# Fitting a minibinder to an arginine-rich helical surface

An arginine-rich surface poses a mixed chemical problem. Each arginine ends in a positive charge that can pair with a carboxylate, yet its flat tip and long stem can also lie against a ring or a hydrocarbon chain. On this target, a transcriptional regulator from Alistipes, the arginines shared the site with a small nonpolar patch and several hydrogen-bonding groups.

Target sequence: MKHETSPEKRLAEWERLAEIIRRSGLSINAFALRIGLPRGENLYRIRRGANGISRDLAERIHARYPQYSIRWLLSGDEQE

Starting 77-residue minibinder: QDFEDDADFYRRTYYYYRYYFYEYARLLGVDVGVDEFNESTTRTLITIARNNDDIDDDTLLDIIYFLEDLLFYLRRL

Backbone model:
Amino acid sequence: MKHETSPEKRLAEWERLAEIIRRSGLSINAFALRIGLPRGENLYRIRRGANGISRDLAERIHARYPQYSIRWLLSGDEQE
Amino acid sequence: QDFEDDADFYRRTYYYYRYYFYEYARLLGVDVGVDEFNESTTRTLITIARNNDDIDDDTLLDIIYFLEDLLFYLRRL
């Protein structure tokens, strides 16, 4: 059994995040500041596929944009 | 709905972009003047970053992503 990154999951996570940012009307760093991040680099890492959406990030987004559930942010499968 | 922080948010966001614009210009070895926080200089910095061979790829990608995001921000001013 081998350990693998799921590029499809990473792309889907970025696509959800990018759509949220687009809907907000904010630039990426402005969005990061809006949800309480000190910098935008965490979002860049998701953009390039290095990281997924963490629970902490999902909680920050949900706190400011309650229309996006934490479950949907993390998995994409729930309550569209 | 929440209007009390719009002006403060805009001001904080502006100074965030301005601070890192000069920080990243310095990292790229470019001396930028006080009046050079603008779209034209930002495009020049992107070109310089894309041709940079000294800085590691992850740092360069962060700089390029920031500068592209800054272009989006500046076009909305």

The structures and binding effects described here were all predicted by a model, and experiments might show otherwise. Substitutions always refer to the binder, which met the target through helices 1 and 3. Each variant was built on and compared with the baseline, the best design up to that point.

## Aromatic and acidic side chains on the two helices

F9M+E68L — predicted call: far worse. In the baseline, F9 on helix 1 had rested against target A30, L33 and R34, while E68 on helix 3 had formed a salt bridge with target R47. Methionine replaced a rigid ring with a flexible chain, and leucine removed the charge. The variant could not be placed reliably on the target, and either change may have been responsible.

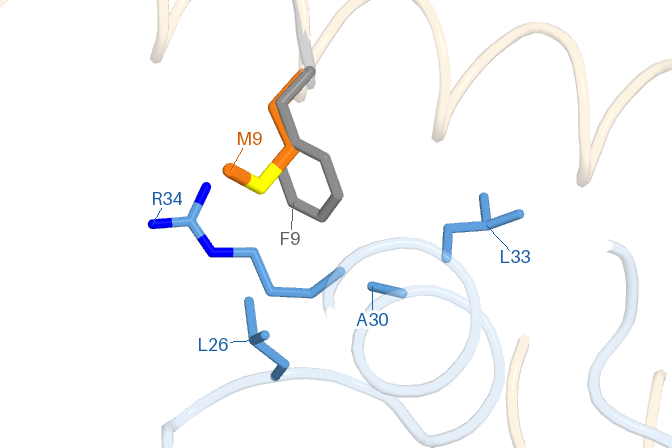
F9M laid onto the earlier pose near target L26, A30, L33 and R34, with the old side chain gray, the new one orange and target residues blue. These views use one predicted model apiece and draw its polar contacts as dashes; the text counts only contacts that most of the models share.

The Y24Q+Y65I variant showed greatly reduced predicted binding. Y24 on helix 1 had hydrogen-bonded to target E41, and Y65 on helix 3 had lain against target Y44, R47 and R48. No dependable complex emerged. Glutamine may have been too short to reach its partner, and isoleucine offered the arginines neither a ring nor a charge.

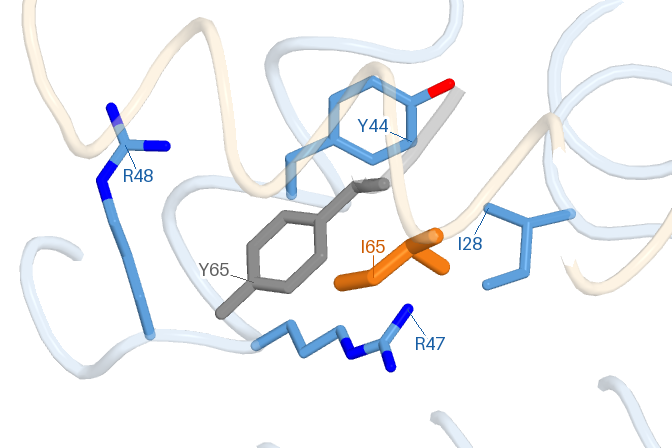
Y65I overlaid on the earlier pose beside target I28, Y44, R47 and R48.

After F66D+E68D+R76E, all on helix 3, the binder was expected to bind much more loosely. F66 had packed against target Y44, whereas D66 hydrogen-bonded to target N29 and Y44 and paired with R39. However, the shorter D68 lost target R47, and E76 only grazed target G25, whose backbone R76 had hydrogen-bonded. On helix 1, F9 and Y17 gained contacts, but Y16, Y20 and Y24 lost their links to target G40, R39 and E41, respectively. New polar bonds apparently did not make up for the wider disturbance.

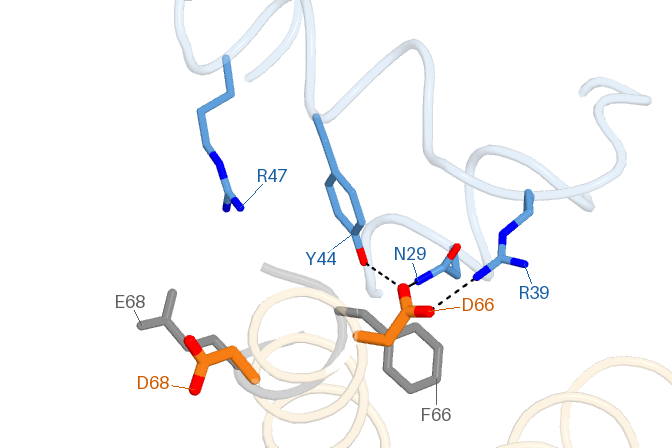
F66D and E68D with target N29, R39, Y44 and R47.

Y17L+R76N — computed call: worse. L17 on helix 1 kept the tyrosine's packing against target N29 but had no hydroxyl for target S27, and N76 made no lasting contact. Binder Y16 also lost its hydrogen bond to target N29. Binder F66 and D69 picked up contacts with target N29 and S27, respectively, but the lost hydrogen bonds may have mattered more.

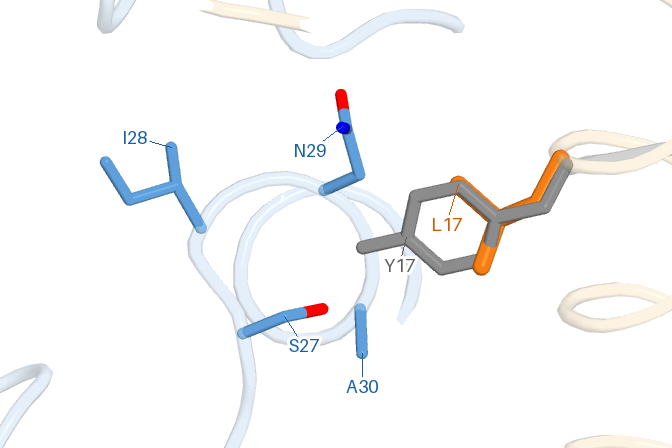
Y17L beside target S27, I28, N29 and A30.

## The surface from R39 to R48 of the target

The D62Y+F66Y+E68F variant showed a steep fall in modelled binding. D62 and E68 had paired with target R48 and R47, while D62 and F66 had both touched target Y44. The substitutions exchanged two acids for bulky rings and added a hydroxyl at 66. Lost charge pairing or crowding could explain why no credible pose was found.

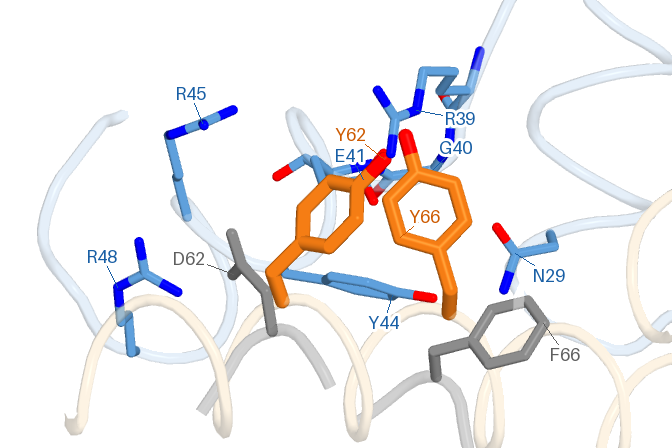
D62Y and F66Y superimposed on the earlier pose near target R39, E41, Y44, R45 and R48.

After Y24R+Y65L, predicted binding was far weaker. Arginine at 24 might in principle have paired with target E41, but it also brought positive charge toward target R39. Leucine, like isoleucine before it, put plain hydrocarbon where Y65 had met target Y44, R47 and R48. The complex was too uncertain to test either explanation.

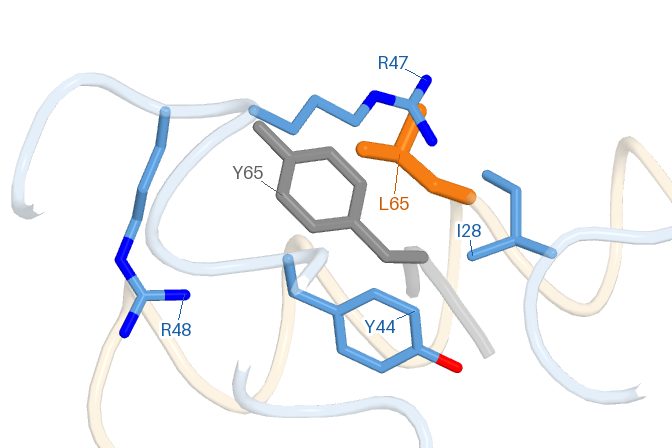
Y65L laid onto the earlier pose with target I28, Y44, R47 and R48.

Y20R+L61Q — predicted call: about the same. Y20 on helix 1 had packed against target R39. R20 gained a salt bridge to target E41 but sat close to the like charge of R39, so attraction and repulsion may have roughly cancelled. On helix 3, Q61 leaned on target R48, which leucine had only brushed. The starting design remained the baseline.

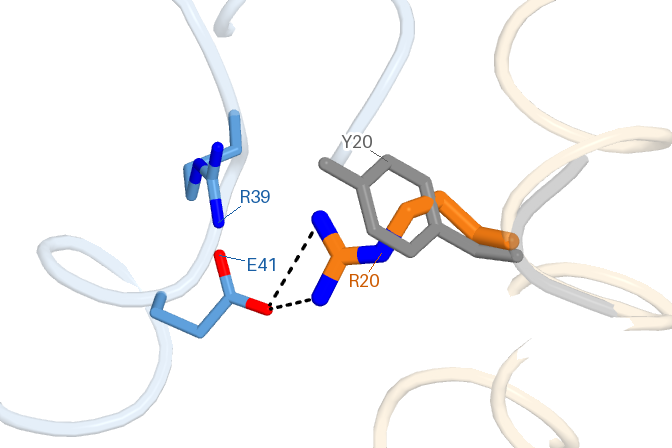
Y20R with target R39 and E41.

The D62E+F66V variant showed much poorer predicted binding. Glutamate preserved the charge that had paired with target R48 but held it on a longer arm. Valine was much smaller than the ring that had met target Y44, and its branched shape generally suits helices less well. The model settled on no reliable arrangement, so neither substitution could be singled out.

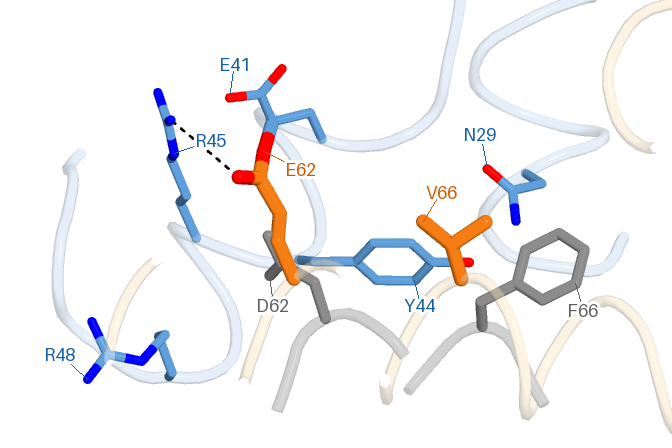
D62E and F66V near target N29, E41, Y44, R45 and R48.

After Y17H+Y20Q+E68D, the binder was predicted to hold on far less tightly. H17 touched target N29 and A30 but lacked the hydrogen bond to S27. Q20 gave up target R39 and scarcely reached E41, while D68 again missed target R47. Binder Y16 lost its hydrogen bonds to target N29 and G40, and D62 left target Y44. Despite new contacts from binder Y10 and D69, the shorter side chains seemed to have loosened the polar network.

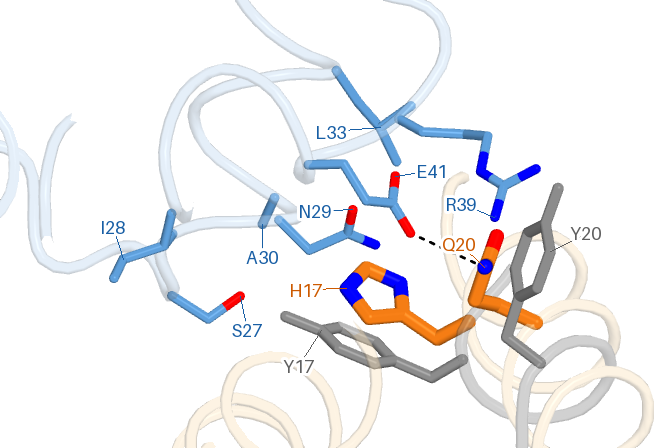
Y17H and Y20Q with target S27, N29, A30, R39 and E41.

Y20L+D62W — modelled call: far worse. L20 found no stable partner in place of target R39. W62 spread over target G40, E41 and Y44 but could not retain the salt bridge to R48. Binder Y24, F66 and E68 also lost target E41, Y44 and R47, respectively, suggesting that the large ring may have displaced its neighbours.

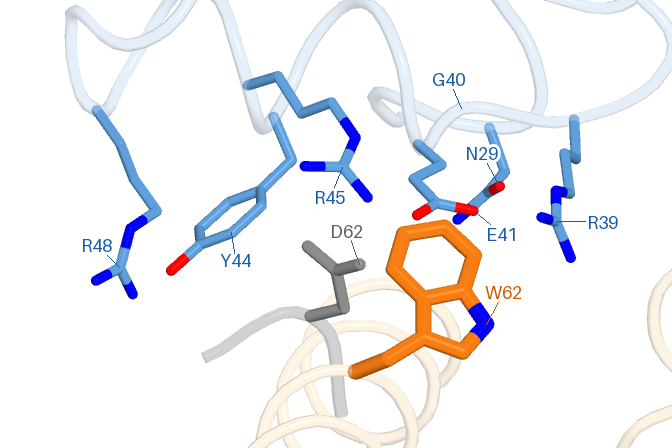
D62W beside target G40, E41, Y44, R45 and R48.

The T13V+Y65D variant showed improved predicted binding and became the baseline. On helix 1, V13 kept threonine's contact with target A30, though not with L33. D65 still touched target Y44 and replaced ring packing against R47 and R48 with salt bridges to both. Binder E68 lost its own bridge to R47, and D62 lost contact with Y44. A carboxylate serving both arginines was a plausible source of the gain, although the less polar valine may also have helped.

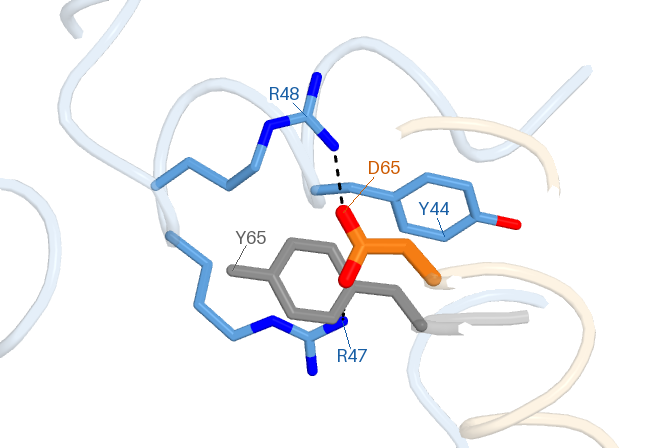
Y65D with target Y44, R47 and R48.

## The helix 1 face and its partners on helix 3

After F9D+R12I+F66L, binding was expected to be far looser. Aspartate put a charge where F9 had covered target A30, L33 and R34, a poor match for the nonpolar part of that patch. Leucine removed the ring facing target Y44, while R12 on helix 1 had made only glancing contact with target L33. No trustworthy pose remained, with the loss of the two rings a plausible cause.

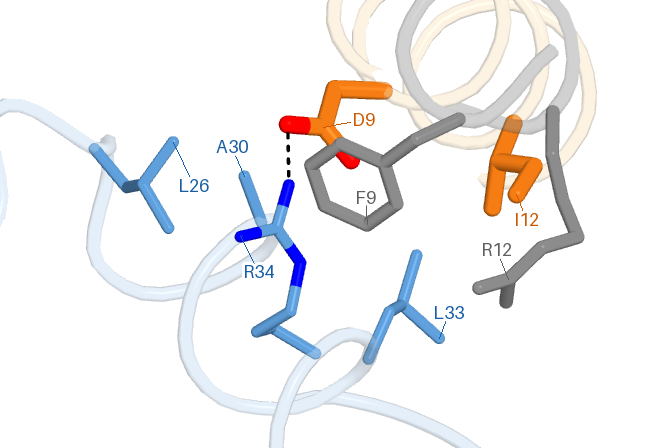
F9D and R12I near target L26, A30, L33 and R34.

D6L+V13A — predicted call: far worse. D6 on helix 1 had only skimmed target R34, and V13 had packed against target A30. Leucine removed a negative charge near the arginine, and alanine may have left a gap over A30. The variant's position on the target was unresolved, and these modest baseline contacts did not fully explain so large a drop.

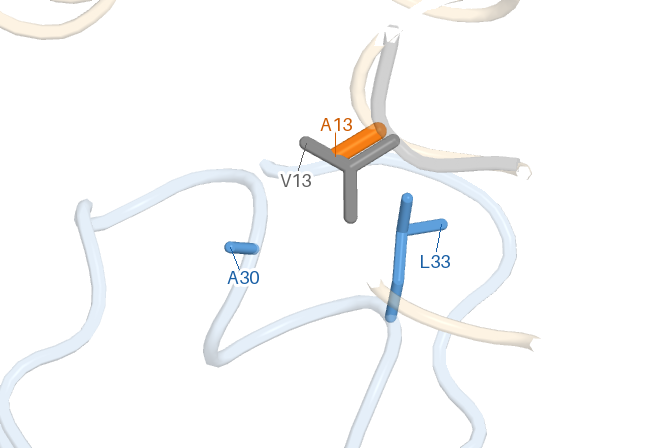
V13A overlaid on the earlier pose beside target A30 and L33.

The D6E+F9Q+D65L variant showed sharply reduced binding in the model. Glutamate lengthened the acid near target R34, glutamine put a polar amide over target A30 and L33, and leucine removed the charge that had engaged target R47 and R48. The prediction gave no well-defined complex. Losing the ring at 9 and the acid at 65 could have masked any effect at 6.

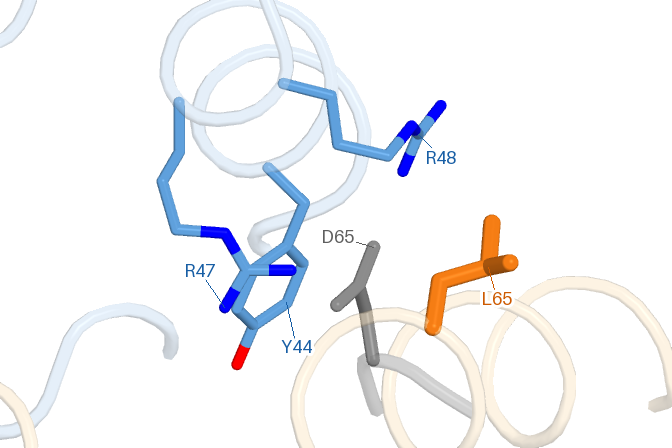
D65L near target Y44, R47 and R48.

After R12S+Y17A, the binder was predicted to bind much more weakly, with no convincing pose. Serine shortened a side chain that had hardly met target L33. Alanine removed both the hydrogen bond from Y17 to target S27 and its packing against N29. The tyrosine seemed the greater loss, consistent with the earlier leucine and histidine variants, although none changed position 17 alone.

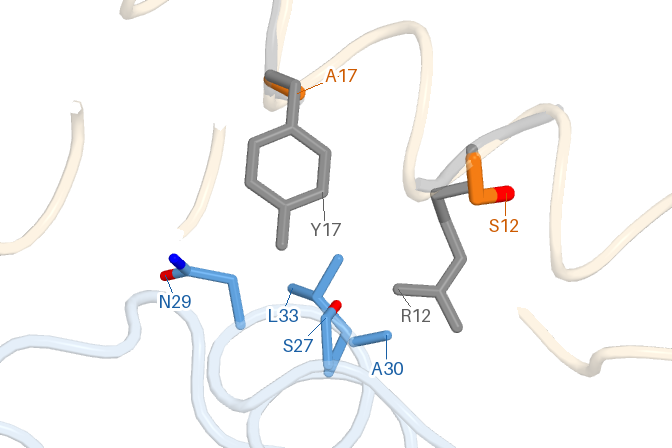
Y17A and R12S superimposed on the earlier pose with target S27, N29, A30 and L33.

F9L+Y20N+D65E — computed call: far worse. L9 kept target L33 and R34 but traded A30 for L26, and N20 lost target R39. E65 retained target Y44 and the bridge to R47 but not the one to R48, suggesting that length mattered as well as charge. Binder D6 gained a bridge to target R34. Meanwhile Y17 switched its hydrogen bond from target S27 to N29, Y16 lost its bond to N29, and D69 lost its bond to the target I28 backbone.

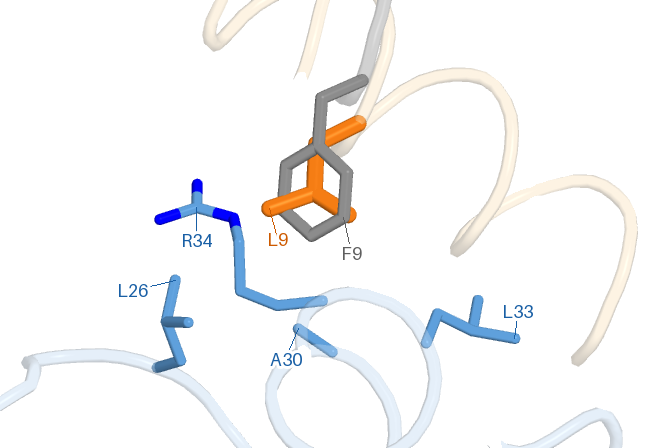
F9L beside target L26, A30, L33 and R34.

## The binder's N-terminal region and the interface rim

The D5S+D6E+L70A variant showed stronger predicted binding and was carried forward as the baseline. E6 formed a salt bridge with target R34, which D6 had hardly reached, and binder Y10 gained packing against target L26. Neither position 5, in a loop, nor position 70, on helix 3, held a steady target contact before or after. The longer acid offered the most direct explanation, but indirect effects from the other two could not be excluded.

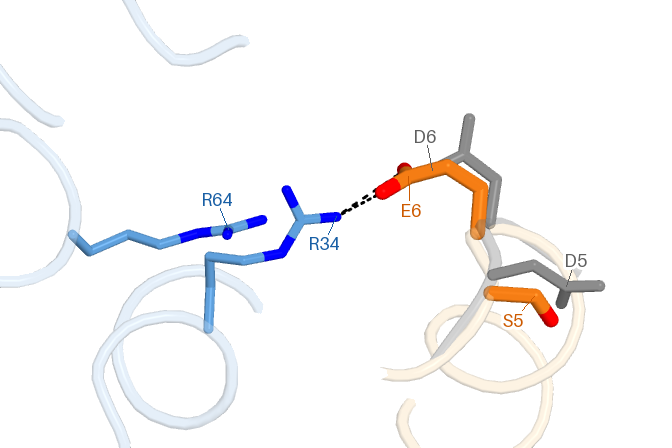
D6E and D5S with target R34 and R64.

After R12E+Y20R+L61F, expected binding was much weaker. E12, like R12, only grazed target L33, and F61 packed against target R48 as leucine did in this baseline. R20 again paired with target E41 while lying close to R39. Binder Y10 lost target L26, and Y24 lost a hydrogen bond that it had by then formed with target R39. Since Y20R had appeared in a neutral variant earlier, repulsion alone was not a sufficient explanation.

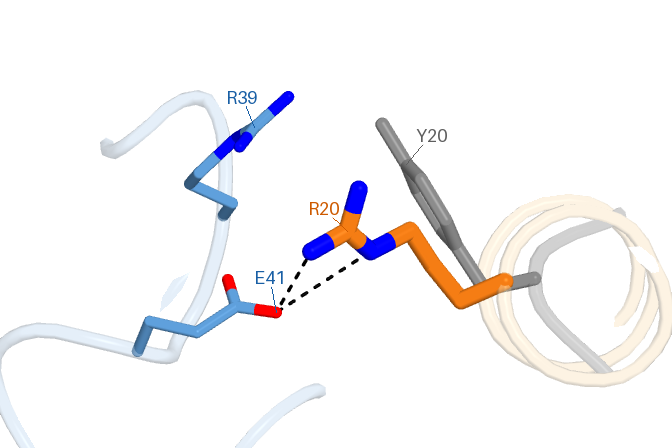
Y20R next to target R39 and E41.

F9M+Y73R — predicted call: far worse. Methionine again replaced the ring covering target A30, L33 and R34. On helix 3, Y73 had only lightly touched target S27, and arginine added positive charge facing an already basic site. Neither F9M variant yielded a reliable pose, which pointed toward the phenylalanine without isolating its effect.

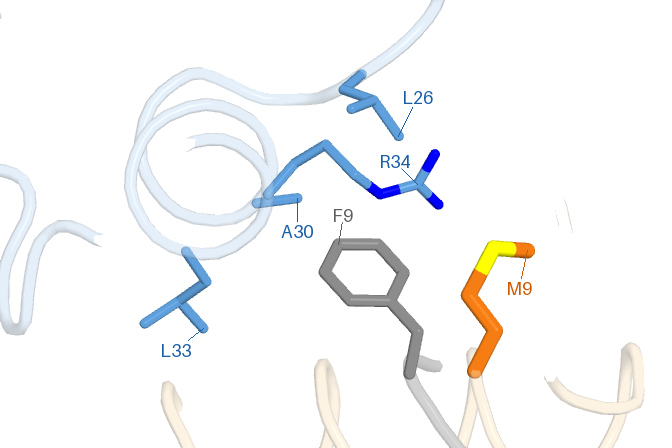
F9M laid onto the earlier pose near target L26, A30, L33 and R34.

## The assembled interface

The best design combined T13V+Y65D with D5S+D6E+L70A. Its predicted binding was far better than that of the starting design, and its interface was modelled with confidence.

Final sequence: QDFESEADFYRRVYYYYRYYFYEYARLLGVDVGVDEFNESTTRTLITIARNNDDIDDDTLLDIIDFLEDALFYLRRL

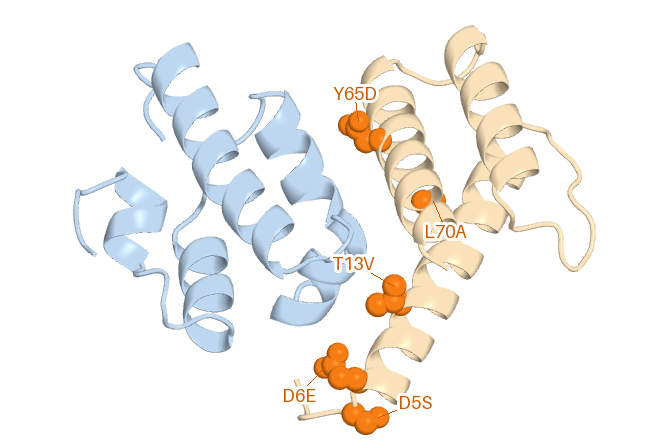
The whole final complex, with the target pale blue, the binder pale orange and side chains that differ from the start as orange spheres.

## What the target asks of a binder

On helix 1, the predictions favored a nonpolar cover for the target's small patch: phenylalanine at 9 over A30, L33 and R34, with valine at 13 against A30. Glutamate at 6 reached target R34. Tyrosines supplied packing and hydrogen bonds, with Y10 meeting target L26, Y16 meeting N29, L33, R39 and the G40 backbone, Y17 meeting S27 and N29, Y20 meeting R39, and Y24 meeting R39 and E41.

On helix 3, they favored short acids. D65 paired with target R47 and R48, D62 paired with R45 and R48, and D69 hydrogen-bonded to N29 and the backbone around I28. Beside them, F66 packed against target Y44, L61 against R48 and F72 against S27. The salt bridge from E68 proved dispensable in the variant that introduced D65.

The predictions argued against replacing the phenylalanines at 9 and 66, shortening the tyrosines at 17 and 24, using aliphatic side chains at 65, or placing longer acids at 62 and 65 or bulky rings at 62. Because every variant combined substitutions, these preferences remained inferences. Y16 and D69 were never varied, so their roles rested on modelled contacts alone.